Variants of a nanobody against a P-II family nitrogen regulator

The target was a P-II family nitrogen regulator from Gammaproteobacteria: MKEIKAYIRQPMTDAVVDALEAMPGIPGVAVTPTYGFGHVVDDGQTARVEMTRLEIEVPDAIADSVVDCVREHARTGAGHVGDGRIYVTELARAVRIADGAEGEAAF

The starting nanobody, numbered sequentially along its chain, was: QLQLVESGGGLVQAGGSLRLSCTASGSPFSMGWFRQGPGKEREFVAYIRTDDGITYYADSVKGRFTISRDNAKNTLYLQMNSLKSEDTAVYYCAATVFSGGRYTRVWGKGTRVTVSS

The predicted pose of the binder on its target:
Amino acid sequence: MKEIKAYIRQPMTDAVVDALEAMPGIPGVAVTPTYGFGHVVDDGQTARVEMTRLEIEVPDAIADSVVDCVREHARTGAGHVGDGRIYVTELARAVRIADGAEGEAAF
Amino acid sequence: QLQLVESGGGLVQAGGSLRLSCTASGSPFSMGWFRQGPGKEREFVAYIRTDDGITYYADSVKGRFTISRDNAKNTLYLQMNSLKSEDTAVYYCAATVFSGGRYTRVWGKGTRVTVSS
């Protein structure tokens, strides 16, 4: 079981979420507004940039496809500094609060 | 929990048309259709966002299938025209709902479409 955590530019959110909704294996996605700190803008100054955090819990088999989907649709043009990052972590345990379902059944 | 009930599947000849329906018991963020052909993985067909009506189609169905929604009836439609034998599948209604602090996929039971030559 993997968790995919992505930080993407806010304007790219709809494109990424729409692409994820076209994937049959996605159980769901958490979408959280946030902002980045430490990015360099055109004049060399650091700025706070509006970002979206995505959190997606998936079976191992589709984790790479989800990373590729997020990267492709979040990238601006051919790719620019500040387009974001994707982290993939192993999930040791997942539990659904409503019924106590464990592992992938919790998704 | 949101409930999805599909109808409208059946046997149809190639070149024919069929309309699928899916009634939701609530108000999802988005709704769509997926299908699973014999020996194949489930694949995307079409999707509609409920707030702005933006639609997406798989390349294999563009120009032949039309997705639409009647907000007053909470009903999703798939108009399937110019049907091909490759369109034979179980068609699943899907919805995205806000549940447990996230957007979550919910599935219907499916309706079978068979396209004969």

All structures and outcomes here are computed predictions, untested by experiment.

The first variant was p.Arg102Lys/p.Thr104Phe. In the starting design, the initial parent, Arg102 lay against target Ala30 and formed a salt bridge with Glu57, while binder Thr104 only grazed target Pro27 and Gly28. With these edits, predicted affinity fell sharply. No reliable bound arrangement emerged. Lysine keeps the charge, so either arginine's reach mattered or the phenyl ring was hard to accommodate.

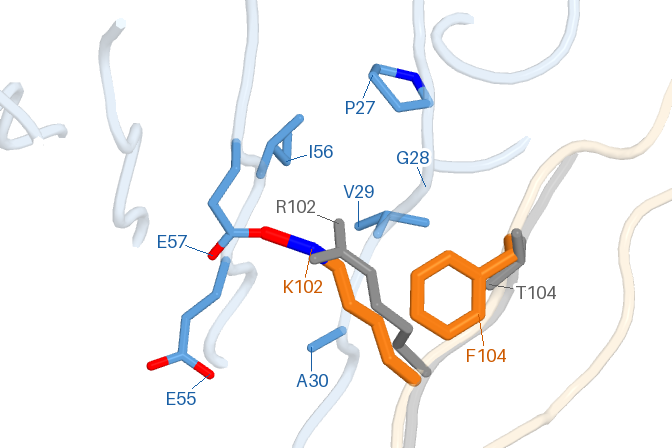
The p.Arg102Lys/p.Thr104Phe edits, old side chains gray and new ones orange, near target Pro27, Gly28, Ala30 and Glu57 in blue. Only one of the repeated predictions is pictured each time, with dashes for its possible hydrogen bonds; only those that persist from model to model count as bonds in the text.

Next, p.Arg102Val/p.Thr104Val replaced the same salt-bridging arginine and lightly engaged threonine. The modelled variant associated far less readily than the parent and could not be placed with confidence. Valine is close to threonine in shape but cannot pair with target Glu57, so I would suspect position 102, although the edits were not separated.

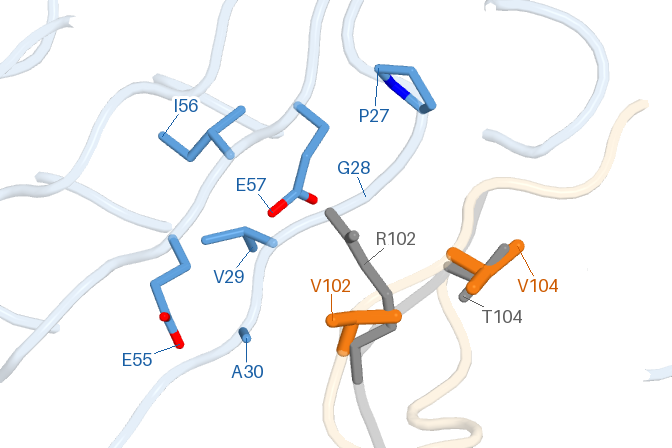
The p.Arg102Val/p.Thr104Val variant laid onto the parent's pose, near target Pro27, Gly28, Ala30 and Glu57.

The single edit p.Thr104Asn changed only the residue skimming target Pro27 and Gly28. The nanobody was predicted to stick about as well as before, and the parent was kept. Asparagine made the same glancing contact, suggesting that this position contributed little and could accept another small polar side chain.

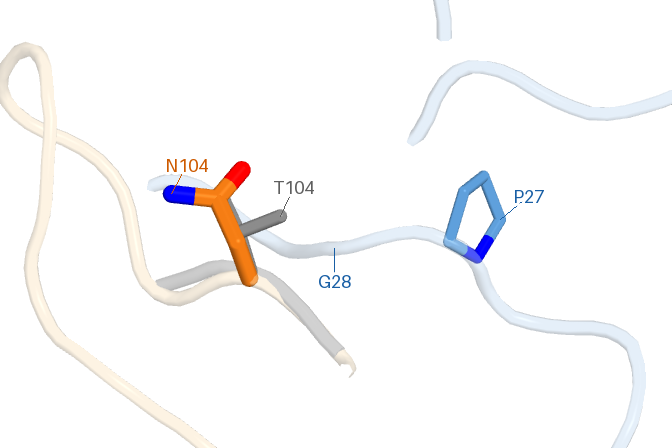
The p.Thr104Asn edit beside target Pro27 and Gly28.

The p.Tyr47Trp/p.Arg49Tyr variant altered residues facing the target's helix. Tyr47 had packed against and hydrogen-bonded to target Asp18 and Glu21, and binder Arg49 had formed a salt bridge with that aspartate. Relative to the parent, the pair greatly weakened the predicted association, leaving no dependable pose. Removing a hydroxyl and a positive charge probably deprived the helix's carboxylates of suitable partners.

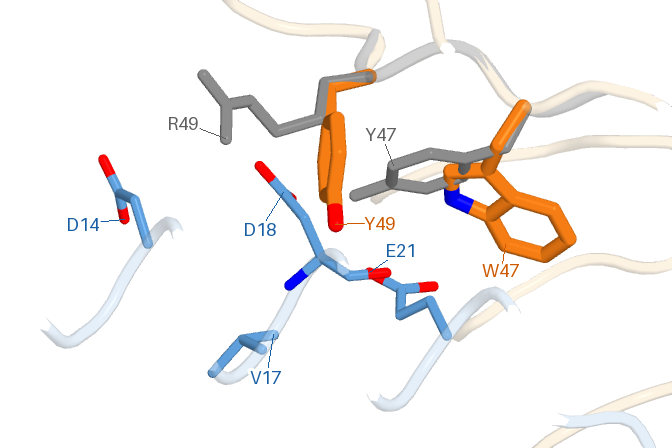
The p.Tyr47Trp/p.Arg49Tyr variant laid onto the parent's pose, near target Asp14, Val17, Asp18 and Glu21.

In p.Ser30Tyr/p.Tyr47Arg, both outgoing residues had hydrogen-bonded to target Glu21, and the tyrosine also to Asp18. Computed binding was much weaker, and the geometry of the complex was uncertain. Arginine might seem suited to an acidic helix, but a bulky ring at binder position 30 may have crowded the site, or the ring at 47 may have been missed.

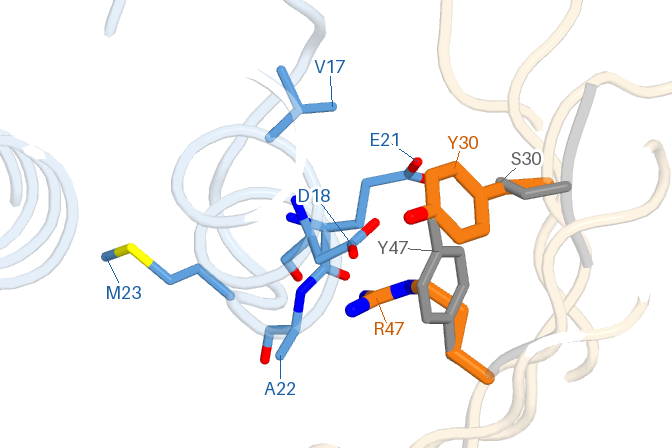
The p.Ser30Tyr/p.Tyr47Arg variant laid onto the parent's pose, near target Asp18, Glu21 and Ala22.

Then came p.Phe29Arg/p.Tyr103Asn. Phe29 had scarcely reached target Glu21, while binder Tyr103 made a main-chain hydrogen bond with target Val29 and rested on Val31. With these edits, expected affinity rose, and the variant became the parent. Arg29 formed a salt bridge with target Glu21, and Asn103 kept the main-chain bond but lost the packing. The new charge pair plausibly outweighed that loss, though neither edit was tried alone.

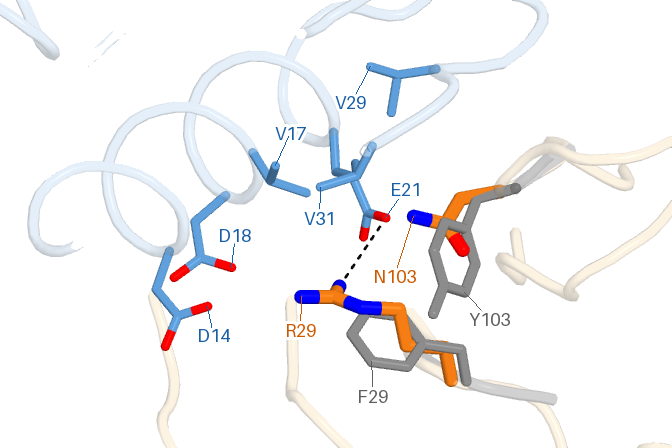
The p.Phe29Arg/p.Tyr103Asn edits with target Asp14, Asp18, Glu21, Val29 and Val31.

The next variant was p.Ser30Thr/p.Arg105Gly. Ser30 had hydrogen-bonded to target Glu21. Binder Arg105 had bonded to the backbone of target Glu21 and Met23, and held Pro27 through packing and a main-chain hydrogen bond. In the model, this variant associated much less readily than the parent, with no convincing placement. Glycine removes the whole side chain and loosens the backbone, which could explain the loss, but threonine's extra methyl may also have interfered.

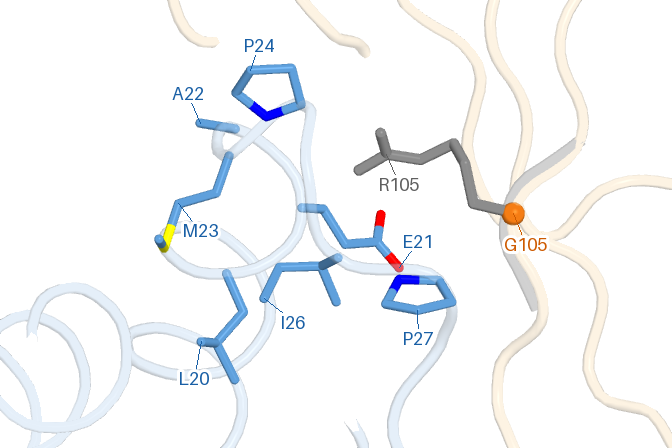
The p.Arg105Gly edit laid onto the parent's pose, near target Glu21, Met23, Pro24 and Pro27.

With p.Tyr56Asp, the edit fell on a tyrosine that leaned on target Asp18 and hydrogen-bonded to it. The nanobody was predicted to stick less tightly. Asp56 made no lasting contact with the target, probably because it was shorter and carried the same charge as the aspartate opposite.

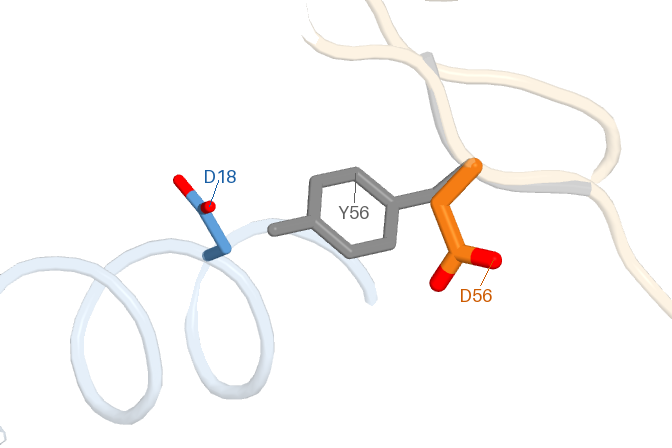
The p.Tyr56Asp edit opposite target Asp18.

The p.Asp51Ser/p.Asn103Tyr variant changed Asp51, which had no persistent target contact, and Asn103, which made only the main-chain bond to target Val29. Relative to the parent, it strengthened the predicted association, and both edits were carried forward. The restored tyrosine kept that bond and packed on target Val29 and Val31, and binder Arg102 also gained contact with Val29. Covering these hydrophobic strand residues seemed the likeliest benefit. Ser51 remained unengaged, although removing a negative charge could have helped against an acidic site.

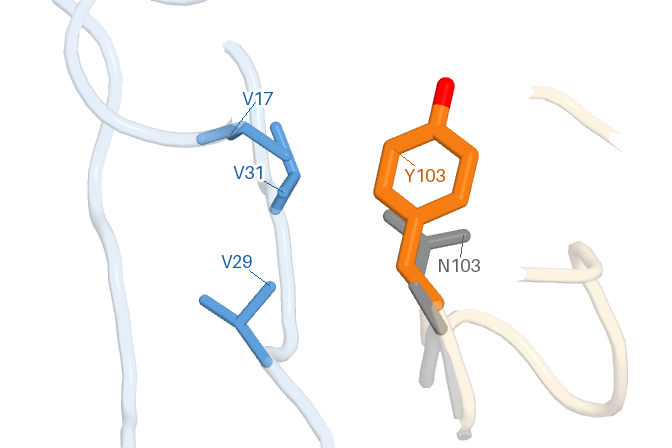
The p.Asn103Tyr edit with target Val17, Val29 and Val31.

Next was p.Arg102Met/p.Arg105Trp. Arg102 had lain across target Val29 and Ala30 and paired with Glu57, while binder Arg105 held target Pro27 and the backbone of Glu21 and Met23. The computed result was far weaker binding, without a trustworthy pose. Both replacements are sizeable, so bulk apparently could not stand in for the charge and hydrogen bonding of at least one arginine.

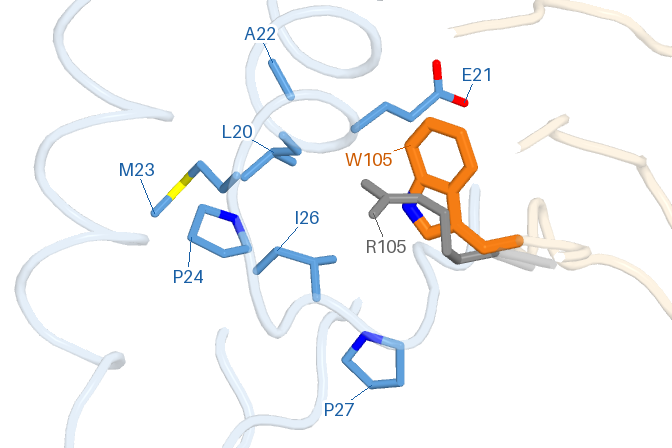
The p.Arg105Trp edit near target Glu21, Met23, Pro24 and Pro27.

In p.Tyr47Arg/p.Tyr103Ile, the first tyrosine had packed on and hydrogen-bonded to target Glu21, and the second had covered target Val29 and Val31. With these edits, predicted affinity dropped steeply. Yet Arg47 formed salt bridges with target Asp18 and Glu21, Ile103 preserved its predecessor's contacts, and binder Arg105 gained packing on target Glu21. Binder Arg29 and Arg49 did lose their packing on target Val17 and Asp14, respectively, but the contacts did not readily explain so large a drop.

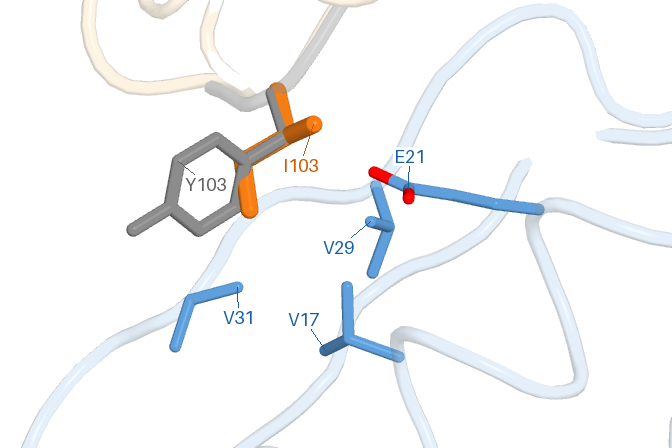
The p.Tyr103Ile edit with target Val17, Glu21, Val29 and Val31.

The p.Arg49Ile edit replaced an arginine that lay against target Asp14 and Asp18 and formed a salt bridge with the latter. This nanobody was expected to hold the target less tightly. Isoleucine still touched Asp18 but could not pair with its charge and no longer reached Asp14, suggesting that both charge and length were useful here.

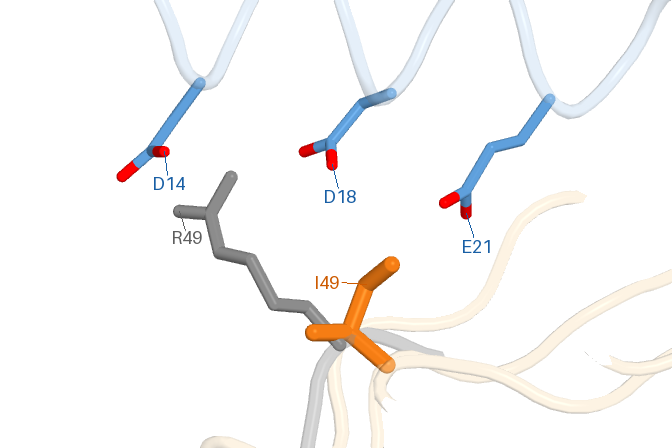
The p.Arg49Ile edit with target Asp14, Asp18 and Glu21.

The p.Arg29Asp/p.Thr104Phe variant came next. In the parent, Arg29 by now formed salt bridges with target Asp14, Asp18 and Glu21 and rested on Val17, while binder Thr104 still brushed target Pro27 and Gly28. The pair severely weakened the modelled association, and no clear binding mode remained. An aspartate facing that acidic cluster was probably repelled, though the phenylalanine may have added its own penalty.

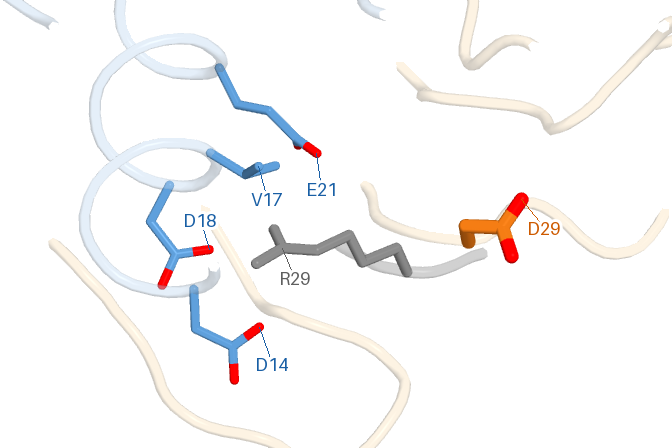
The p.Arg29Asp edit with target Asp14, Val17, Asp18 and Glu21.

With p.Arg29Tyr/p.Thr104Arg, the same helix-binding arginine and peripheral threonine were replaced, leaving net charge unchanged. Binding was computed to be far weaker, and the nanobody could not be positioned reliably. My reading was that positive charge needed to sit beside the target's carboxylates, although a large residue at binder position 104 could also have been at fault.

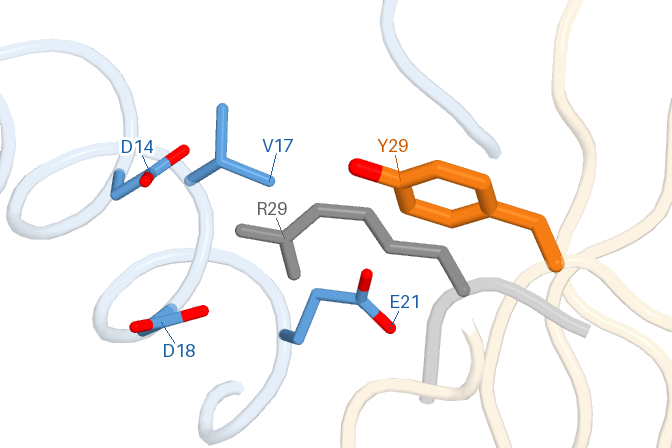
The p.Arg29Tyr edit with target Asp14, Val17, Asp18 and Glu21.

The single edit p.Tyr103Asp exchanged the ring lying on target Val29 and Val31 for a carboxylate. The nanobody was predicted to stick much less tightly. The main-chain bond survived, but the packing vanished. Binder Arg29 also lost its hold on target Asp14, Val17 and Asp18, though binder Arg105 gained a salt bridge with target Glu21. A charge against the valines was probably unfavorable, and the disturbance seemed to spread to the helix contacts.

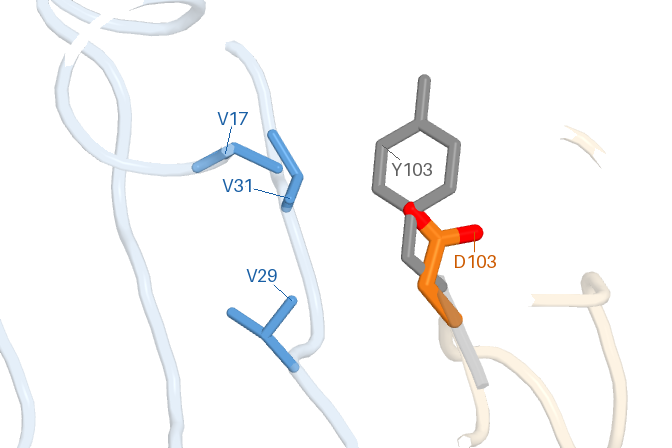
The p.Tyr103Asp edit with target Val17, Val29 and Val31.

The p.Thr104Ser edit took a methyl group from the residue grazing target Pro27 and Gly28. It did not appreciably alter the predicted association, so the parent stayed. Serine touched the same residues just as lightly, and binder Arg102 slipped off target Val29 at no evident cost. Small polar residues again seemed interchangeable here.

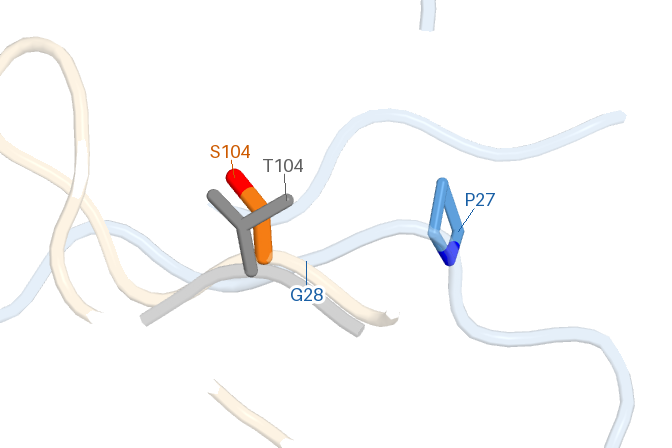
The p.Thr104Ser edit beside target Pro27 and Gly28.

The p.Thr96Ser edit took a methyl group from a residue that both hydrogen-bonded to target Glu21 and pressed against it. The modelled variant associated far more readily than the parent and replaced it. Ser96 kept the hydrogen bond without the packing. Binder Arg105 gained a hydrogen bond to the backbone of target Pro24, binder Arg102 traded target Val29 for Gly28, and binder Arg49 stopped packing on target Asp18 but kept its salt bridge. Losing the methyl may have relieved crowding at Glu21 and let the neighboring binder loop settle.

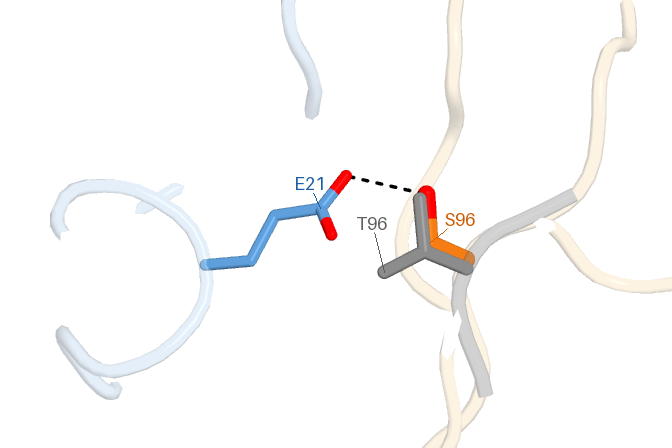
The p.Thr96Ser edit beside target Glu21.

That variant was the best overall, with far better predicted binding than the start. Because position 103 had returned to tyrosine, its net edits were p.Phe29Arg/p.Asp51Ser/p.Thr96Ser.

Its sequence was: QLQLVESGGGLVQAGGSLRLSCTASGSPRSMGWFRQGPGKEREFVAYIRTSDGITYYADSVKGRFTISRDNAKNTLYLQMNSLKSEDTAVYYCAASVFSGGRYTRVWGKGTRVTVSS

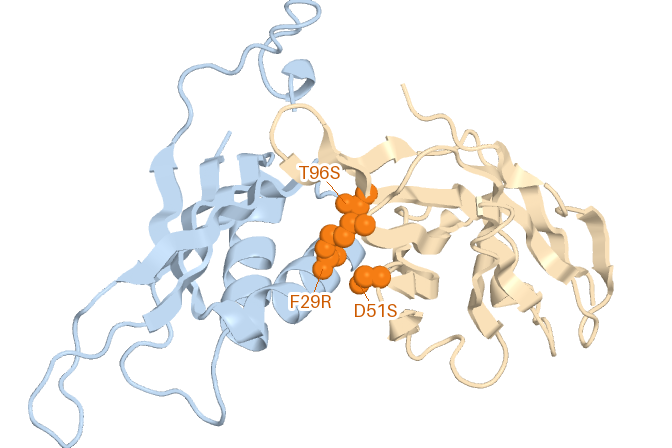
The final complex, target pale blue and binder pale orange, with side chains that differ from the start as orange spheres.

Overall, the predictions favored a binder that met the target's acidic helix, at Asp14, Asp18 and Glu21, with well-placed positive charges and hydroxyls. That meant arginines at binder positions 29 and 49, tyrosines at 47 and 56, and small serines at 30 and 96. Along the target's strands, they favored binder Tyr103, bonded to the main chain of target Val29 and covering Val31, and binder Arg102, paired with target Glu57. Binder Arg105 held the target's backbone from the helix end into the following loop, while the unedited Phe34, Phe44 and Trp107 covered target Ala22 and Pro24. Single edits supported the preferences at 49, 56, 96 and 103, whereas the others rested on paired edits and contacts.

The predictions argued against acidic residues at binder positions 29, 56 and 103, and against trading interface arginines for hydrophobic side chains. Position 104 accepted small polar residues, while larger ones appeared only in poorly ranked pairs. Nor was extra positive charge sufficient, since both variants carrying Arg47 fared much worse. Around target Glu21, a side chain's fit appeared to matter as much as its charge.